Antibody Fv variants against MoaD

The target is molybdenum cofactor biosynthesis protein MoaD from Desulfovibrionaceae: MSDTVTIRALATLAPYAPPGGVASVGPGETAGELADRLGIEGEALGAVLVNGNPATLETPLSPGDVVSFVPPITGG

The starting Fv, with each chain numbered sequentially: VH: QVQLVQSGAEVKKPGASVKVSCKAFGYTFTEYHIHWVRQAPGQGLEWVGWILPESGVTRYAQKFQGRVTMTRDTSISTAYMELSRLRSDDTAVYYCARPISFNYTRVVAYWGQGTMVTVSS VL: DIQMTQSPSSVSASVGDRVTIACQASQSVSNKLNWYQQRPGKAPQLLIYKASTLASGVPSRFSGSGSGTDFTLTINSLQPEDFATYYCQQVYSGSATFGGGTKLEIK

Structure prediction before any mutation:
């Protein structure tokens, strides 16, 4: 299995990360599709980063990517 | 060959609970969601929820929230669905099913044989 | 929850006929729509996903079309094994709602 990404699920999202922090990625799978199959609902998600860069739920993933799921920022 | 084998038929009284098992063969159990879908006699299909065996994370249809619990035992590649406070309208065949691929998690393609649960007074 | 309405609820047809089954969502589901076939006494079988993509092993006489709220399953040149109940399912929202089904009976 060489087609994997590293998952960083921060704070309240930590329970959704797979054991070992690694998930297989399918051809053309987006960050949003990955979040969904991990069980992360859109309302629980504030931001997505891919390789440290801001991304969207429509951003396609590649093997070797580091995907960070960040909960909403509570500014007040 | 992907195969899902379910536990046998159950007869229950109202107010009881039932736990249906689904044993997976022919693939890496932890990589794929297991969905549960039910069908009352002569009626259509109704999605109950799913579990991702790797993490144990679940999602339930709102109708079943508070009455259904989905679990798994990864050491024996088996998923479970428990439905509590049974009513006569819970009488149905309960299917487990696996998605076509690990990343198209909402497109189920491999189905268990079904488990008839009858709830009668 | 997104409601899925199938029509007709039943249809009688003969071998060789062309049949069209409709499915309508109460709000847009994009192309996130599956079609299933269920023969009596059997578990459902996936026919089509993403509105128009045939699942592996499904005969080319089956086709799906539509997007948004209106979807169609078409069966060209019906075969004896096609007499079954057909279900659509939206998978856009997490609740994954099924239509009520369309029973296809031999005339």
């Amino acid at each position: 299995m060489s087609d994997t990404v590293t998952i960083r699920a921060l704070a309240t999202l930590a329970p959704y990360a797979p054991p070992g922090g690694v998930a297989s990625v399918g051809p053309g799978e987006t960050a949003g599709e990955l979040a969904d199959r991990l069980g992360i609902e859109g309302e629980a998600l504030g931001a997505v980063l891919v390789n440290g860069n801001p991304a969207t739920l429509e951003t396609p993933l590649s093997p070797g990517d580091v995907v960070s799921f960040v909960p909403p920022i509570t500014g007040g | 060959q992907v195969q899902l084998v379910q536990s046998g038929a159950e007869v229950k009284k109202p107010g009881a609970s039932v736990k249906v098992s689904c044993k997976a063969f022919g693939y890496t159990f932890t990589e794929y969601h297991i969905h549960w879908v039910r069908q009352a006699p002569g009626q259509g299909l109704e999605w109950v929820g799913w579990i991702l065996p790797e993490s144990g994370v679940t999602r339930y249809a709102q109708k079943f929230q508070g009455r259904v619990t989905m679990t798994r035992d990864t050491s024996i590649s088996t998923a479970y669905m428990e439905l509590s406070r049974l009513r006569s309208d819970d009488t149905a065949v309960y299917y487990c099913a696996r998605p076509i691929s690990f990343n198209y998690t909402r497109v189920v393609a491999y189905w268990g044989q079904g488990t008839m649960v009858t709830v009668s007074s | 929850d997104i409601q899925m309405t199938q029509s007709p609820s039943s249809v009688s047809a003969s071998v060789g006929d062309r049949v069209t089954i409709a499915c309508q969502a109460s709000q847009s589901v994009s192309n996130k729509l599956n079609w299933y076939q269920q023969r009596p006494g059997k578990a459902p079988q996936l026919l089509i996903y993403k509105a128009s993509t045939l699942a592996s092993g499904v005969p080319s006489r089956f086709s799906g079309s539509g997007s948004g709220t209106d979807f169609t399953l078409t069966i060209n040149s019906l075969q004896p094994e096609d007499f079954a109940t057909y279900y659509c399912q939206q998978v856009y929202s997490g609740s994954a709602t099924f239509g009520g089904g369309t029973k296809l009976e031999i005339k």

All structures, and all gains or losses in binding, are computed rather than measured.

Problem 1. Heavy-chain H33 rests against target R37 and hydrogen-bonds to its backbone. Heavy-chain F102 covers target S24, V25, G26 and R37, while heavy-chain N103 grazes target G26, E29 and R37. How does H33Q with F102L and N103T rate as a change to binding?

Solution. Harmful, the prediction says. No reliable pose emerges, so contacts cannot show which mutation is responsible. The starting design remains the parent.

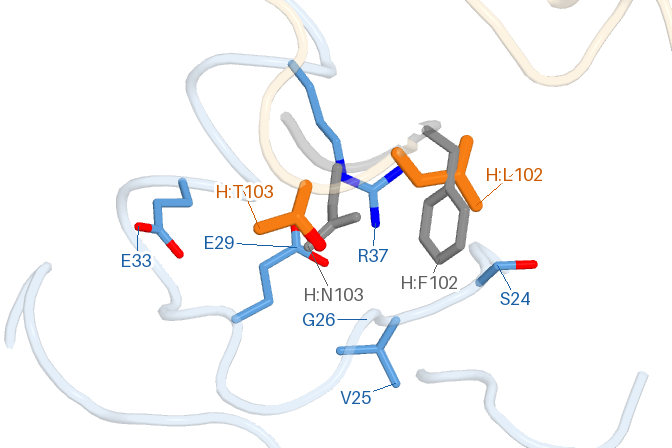
Heavy-chain F102L and N103T are overlaid on the parent's pose, with old side chains gray, new ones orange and target residues, including S24, E29 and R37, blue. The close-ups each come from a single predicted structure, whose polar contacts are dashed; a bond that most other predictions lack is treated as absent in the text.

Problem 2. Does heavy-chain H33Y, replacing the histidine that bonds to the backbone of target R37, improve binding, or is it a liability?

Solution. It is a predicted liability, and the pose is uncertain. Tyrosine may be too large to fit here and keep that hydrogen bond.

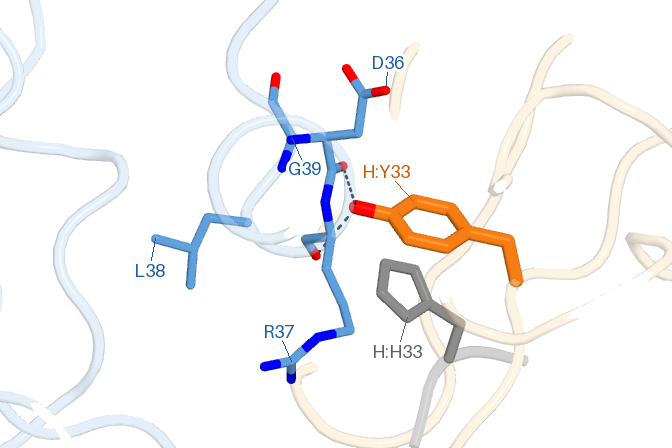
Heavy-chain H33Y is shown with target D36, R37, L38 and G39.

Problem 3. Heavy-chain W50 lies against target G39. Does W50Y bring stronger binding than the parent's?

Solution. No, predicted binding weakens, with no dependable pose. Glycine leaves the target backbone exposed, and tryptophan's broad rings probably cover it better than tyrosine's single ring.

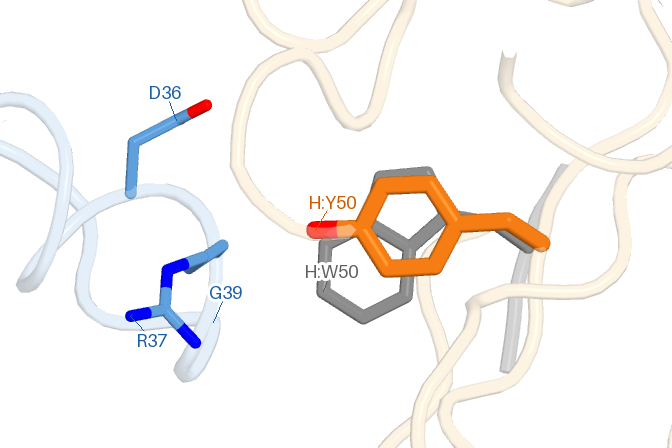
Heavy-chain W50Y is shown with target D36, R37 and G39.

Problem 4. Heavy-chain E31 only brushes target S24, while heavy-chain H33 bonds to target R37. Could E31G with H33N give a tighter hold?

Solution. No, the modelled hold is looser and the placement unclear. Asparagine may fall short of the target backbone, or glycine may loosen the loop; this step cannot separate the two.

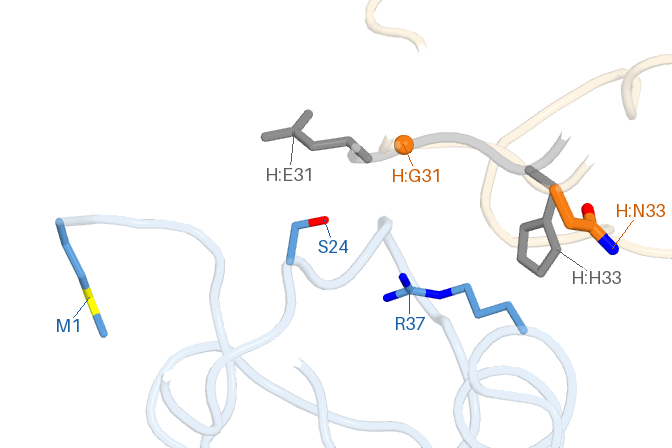
Heavy-chain E31G and H33N appear with target M1, S24 and R37.

Problem 5. Heavy-chain F102E replaces the ring covering target S24, V25, G26 and R37. What does it do to the interaction?

Solution. It loosens the computed interaction and leaves no trustworthy pose. Although target R37 is positive, this patch seems to prefer nonpolar cover, and burying a carboxylate is costly.

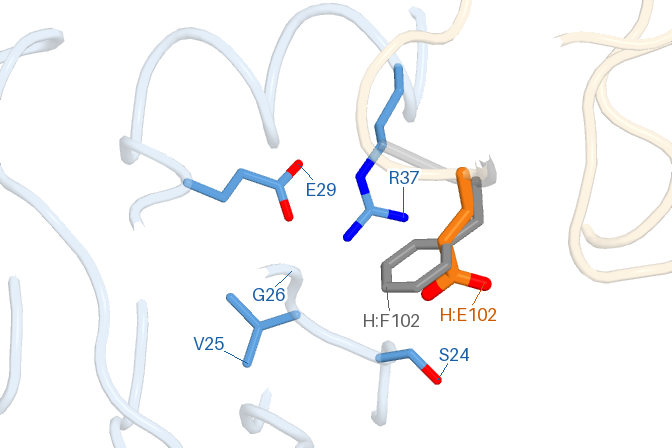
Heavy-chain F102E is overlaid on the parent's pose beside target S24, V25, G26 and R37.

Problem 6. Is there any binding benefit from heavy-chain H33Q alone, where histidine both leans on target R37 and bonds to its backbone?

Solution. Yes, a predicted benefit, and this variant becomes the parent. Glutamine gives up the packing but keeps the bond. Heavy-chain E31 gains a hydrogen bond to target S24, and heavy-chain L52 settles against target L38. A flexible amide may let these neighbours seat better. The loss in step 1 therefore seems to involve the other mutations made there.

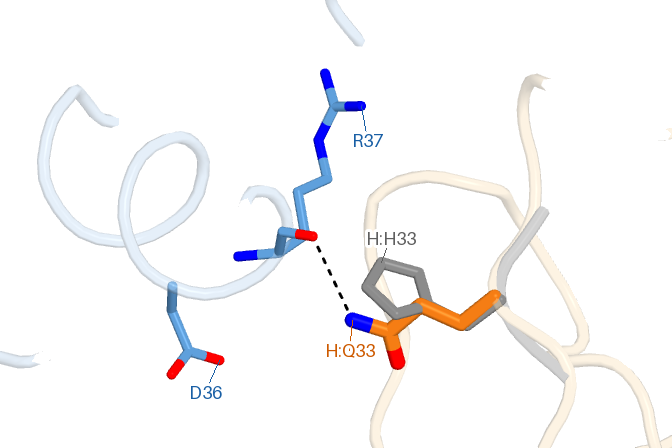
Heavy-chain H33Q is shown with target D36 and R37.

Problem 7. Heavy-chain Q33 bonds to target R37, heavy-chain S55 skims target P15, Y16 and A17, and heavy-chain N103 rests on target E29. How does Q33V with S55E and N103W rate?

Solution. Very harmful, by prediction, with no reliable pose. Valine's side chain cannot hydrogen-bond, though the added charge or bulk of the other mutations could also matter.

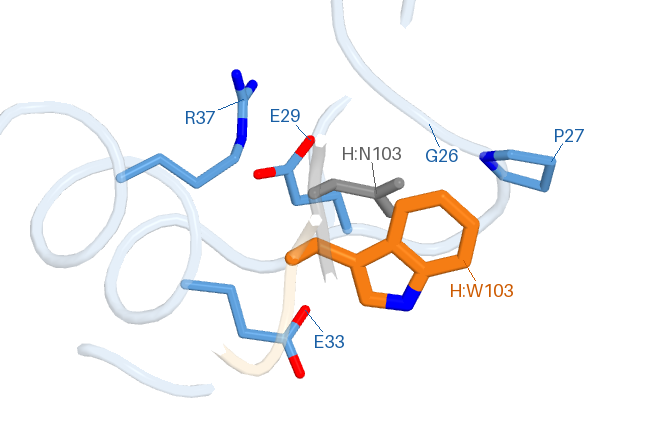
Heavy-chain N103W is shown with target G26, E29 and E33.

Problem 8. Heavy-chain L52 meets target L38, heavy-chain S55 skims target P15 to A17, and heavy-chain R106 forms a salt bridge with target D36. Do L52K, S55D and R106N together improve binding, or are they a liability?

Solution. They are a large predicted liability, and the binder cannot be placed with confidence. Putting charge into a nonpolar contact and removing a salt bridge are both plausible causes.

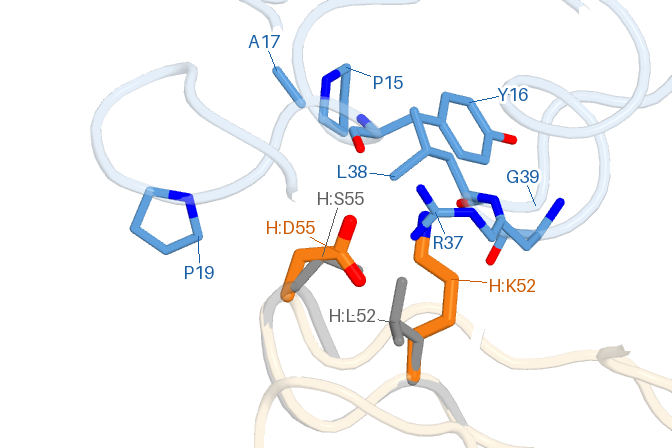
Heavy-chain L52K and S55D are overlaid on the parent's pose near target Y16, A17 and L38.

Problem 9. Heavy-chain N103 rests on target E29, and light-chain A96 has no lasting target contact. Does heavy-chain N103K with light-chain A96P bring stronger binding than the parent's?

Solution. Yes, predicted binding is much stronger, and both mutations pass into the new parent. The lysine forms a salt bridge with target E33, hydrogen-bonds to the backbone of target G28 and lies against both. Heavy-chain T105 also gains contact with target D36. A long, positive side chain plausibly suits this acidic patch. Light-chain P96 still makes no steady contact, but an indirect contribution remains possible.

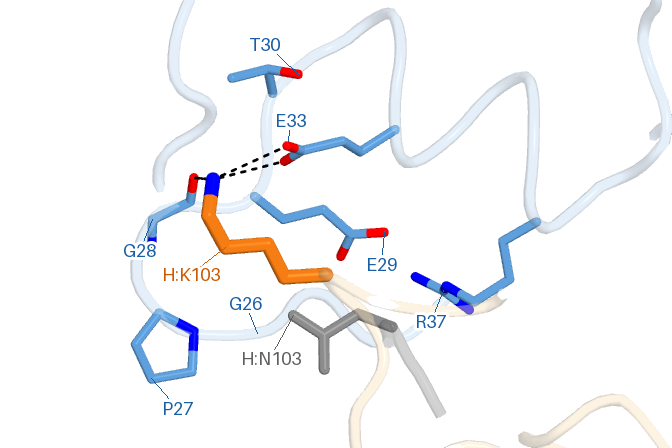
Heavy-chain N103K is shown with target G28, E29 and E33.

Problem 10. Heavy-chain E31 bonds to target S24, heavy-chain S55 grazes target A17 and P19, and heavy-chain K103 engages target G28 and E33. Could E31D, S55T and K103I tighten the hold?

Solution. No, the expected hold is much looser. Aspartate keeps the bond, and threonine meets target P18. Isoleucine touches target G26, E29 and E33 without lysine's salt bridge or hydrogen bond, and heavy-chain T105 loses target D36. The missing polar contacts are a likely cause, though not isolated here.

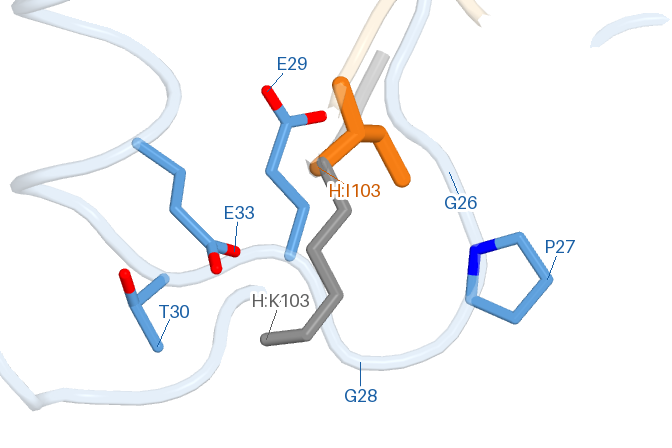
Heavy-chain K103I is shown with target G26, G28, E29 and E33.

Problem 11. Heavy-chain F102 sits against target S24 and R37, and heavy-chain R106 pairs with target D36. What do F102R and R106K do to the interaction?

Solution. They greatly loosen the modelled interaction. The new arginine bonds to target S24 but presses against the like-charged target R37, while the new lysine pairs with target E41 instead of D36. Heavy-chain R59 and T105 gain hydrogen bonds to target Y16 and D36, respectively, but heavy-chain Q33 and K103 lose theirs to the target backbone. Repulsion and a relocated salt bridge may both unsettle the fit.

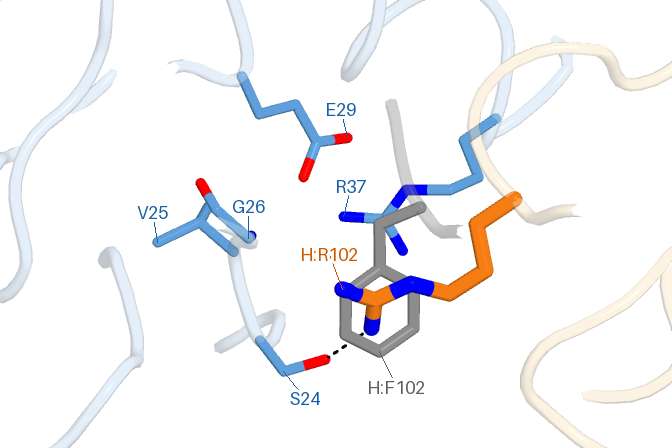
Heavy-chain F102R is shown with target S24, E29 and R37.

Problem 12. Heavy-chain E31 bonds to target S24, heavy-chain K103 engages target G28 and E33, and heavy-chain T105 touches target D36 and R37. Is there any binding benefit from E31D, K103T and T105P?

Solution. None; they are a major predicted liability. Aspartate only brushes target S24 and R37, threonine reaches just target E29, and proline keeps only target R37. A new contact between heavy-chain E54 and target P19 apparently cannot offset the lost salt bridge and hydrogen bonds.

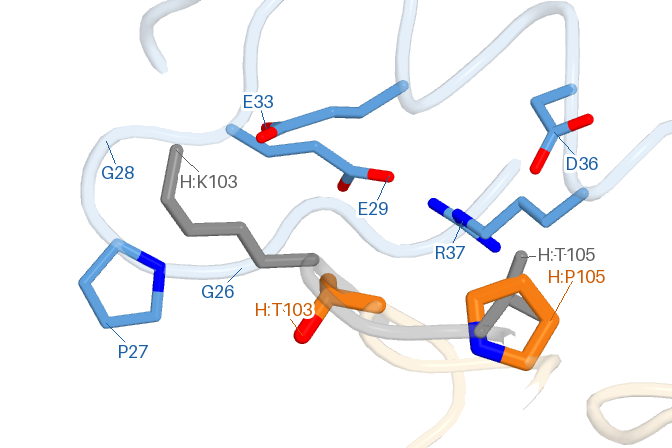
Heavy-chain K103T and T105P appear with target E29, E33, D36 and R37.

Problem 13. Heavy-chain S55 grazes target A17 and P19, heavy-chain T105 touches target D36 and R37, and heavy-chain R106 pairs with target D36. How does S55F with T105P and R106P rate?

Solution. Very harmful in the prediction, with an unresolved pose. Adjacent prolines may distort CDR-H3 as well as removing its partner for target D36, and phenylalanine may crowd the interface edge.

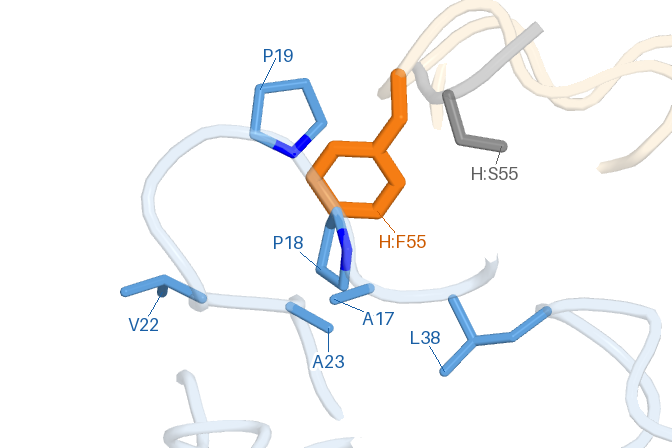
Heavy-chain S55F is shown with target A17, P18 and P19.

Problem 14. Heavy-chain W50 covers target G39, heavy-chain F102 meets target S24 and R37, and heavy-chain R106 pairs with target D36. Do W50Y, F102Y and R106Q improve binding, or are they a liability?

Solution. They are a large computed liability, with no dependable pose. W50Y is already unfavorable alone in step 3, and neutral glutamine cannot form the salt bridge. The share of F102Y is unknown.

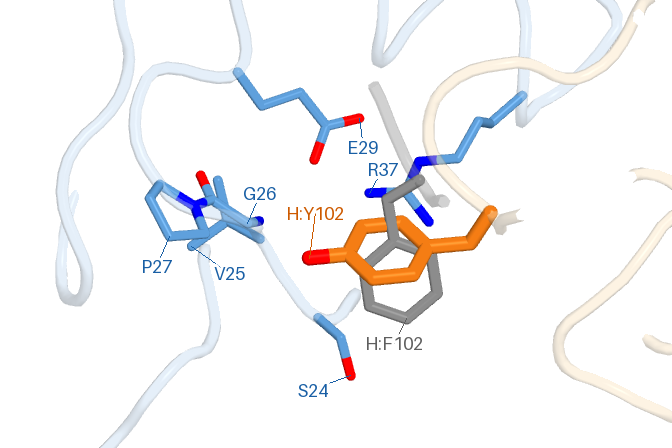
Heavy-chain F102Y is shown with target S24, V25, G26 and R37.

Problem 15. Heavy-chain E31 bonds to target S24, heavy-chain E54 rests on target P18, and heavy-chain F102 meets target S24 and R37. Do E31D, E54S and F102L bring stronger binding than the parent's?

Solution. Yes, stronger binding is predicted, and all three enter the parent. Aspartate keeps the bond to target S24, leucine covers target S24, V25, G26 and R37, and both hydrogen-bond to target R37 through their own backbones. Serine only skims target P18 and P19, while heavy-chain K103 adds contact with target E29. Smaller side chains may let the loops approach more closely. No single mutation earns the credit, and E31D and F102L also occur in losing combinations.

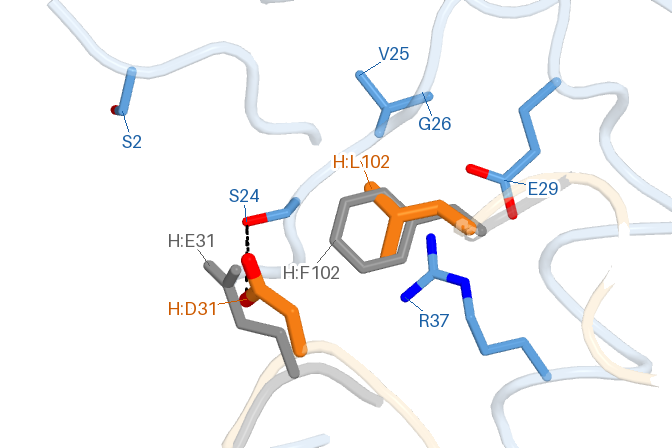
Heavy-chain E31D and F102L appear with target S24, V25, G26 and R37.

Problem 16. Heavy-chain L52 meets target L38, while heavy-chain L102 covers target S24 to G26 and bonds through its backbone to target R37. Could L52N with L102P tighten the hold?

Solution. No, the predicted hold is far looser and the placement uncertain. Asparagine is probably a poor partner for target L38, and proline may bend the backbone away from its hydrogen bond.

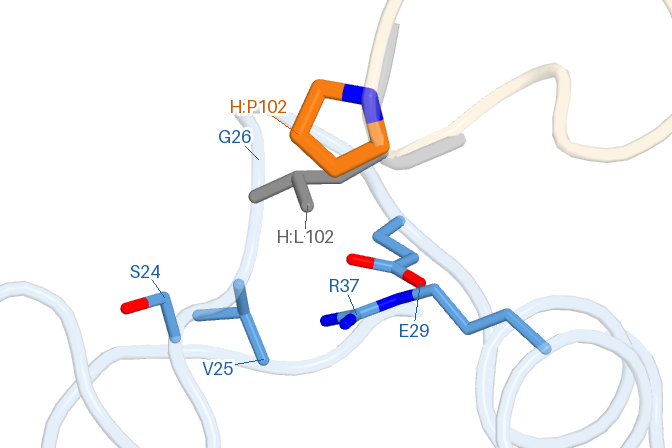
Heavy-chain L102P is shown with target S24, V25, G26 and R37.

Problem 17. Heavy-chain K103 lies along target G28, E29 and E33, bonding to the G28 backbone and pairing with E33. What does K103I alone do to the interaction?

Solution. It sharply loosens the computed interaction. Isoleucine contacts target G26, E29 and E33 but makes neither polar link. With nothing else mutated, this suggests that packing cannot replace lysine's charged tip.

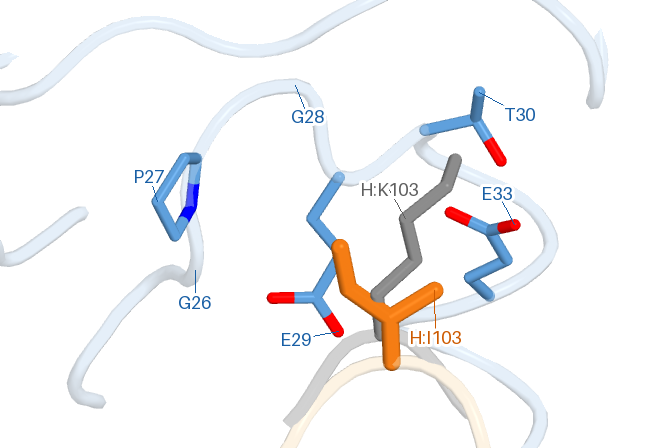
Heavy-chain K103I appears with target G26, G28, E29 and E33.

The best design in the series comes from step 15 and is predicted to bind far better than the start, with a confidently modelled interface. It carries heavy-chain E31D, H33Q, E54S, F102L and N103K, plus light-chain A96P.

Its sequence is: VH: QVQLVQSGAEVKKPGASVKVSCKAFGYTFTDYQIHWVRQAPGQGLEWVGWILPSSGVTRYAQKFQGRVTMTRDTSISTAYMELSRLRSDDTAVYYCARPISLKYTRVVAYWGQGTMVTVSS VL: DIQMTQSPSSVSASVGDRVTIACQASQSVSNKLNWYQQRPGKAPQLLIYKASTLASGVPSRFSGSGSGTDFTLTINSLQPEDFATYYCQQVYSGSPTFGGGTKLEIK

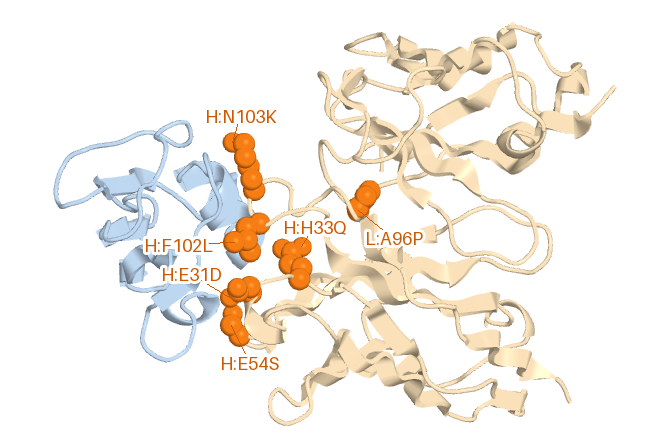
The whole final complex shows the target in pale blue, the binder in pale orange and side chains that differ from the start as orange spheres.

The predictions favor a heavy-chain interface built around target R37 and the acidic residues nearby. Heavy-chain Q33 supplies an amide that reaches that arginine's backbone, while heavy-chain D31 and L102 bond to it through their own backbones. The leucine also gives nonpolar cover to target S24 through G26. Long, positive side chains at heavy-chain K103, R106 and R59 pair with target E33, D36 and E41, respectively, with the clearest evidence for the lysine. Heavy-chain W50, L52 and V57 lay nonpolar surface on target G39, L38 and Y16, and heavy-chain T105 rests against target D36 and R37.

On the heavy chain, the predictions disfavor tyrosine at 33 or 50, glutamate at 102 and isoleucine at 103. Combined mutations argue, less directly, against arginine at 102, polar residues at 52, replacing R106, and proline at 102, 105 or 106.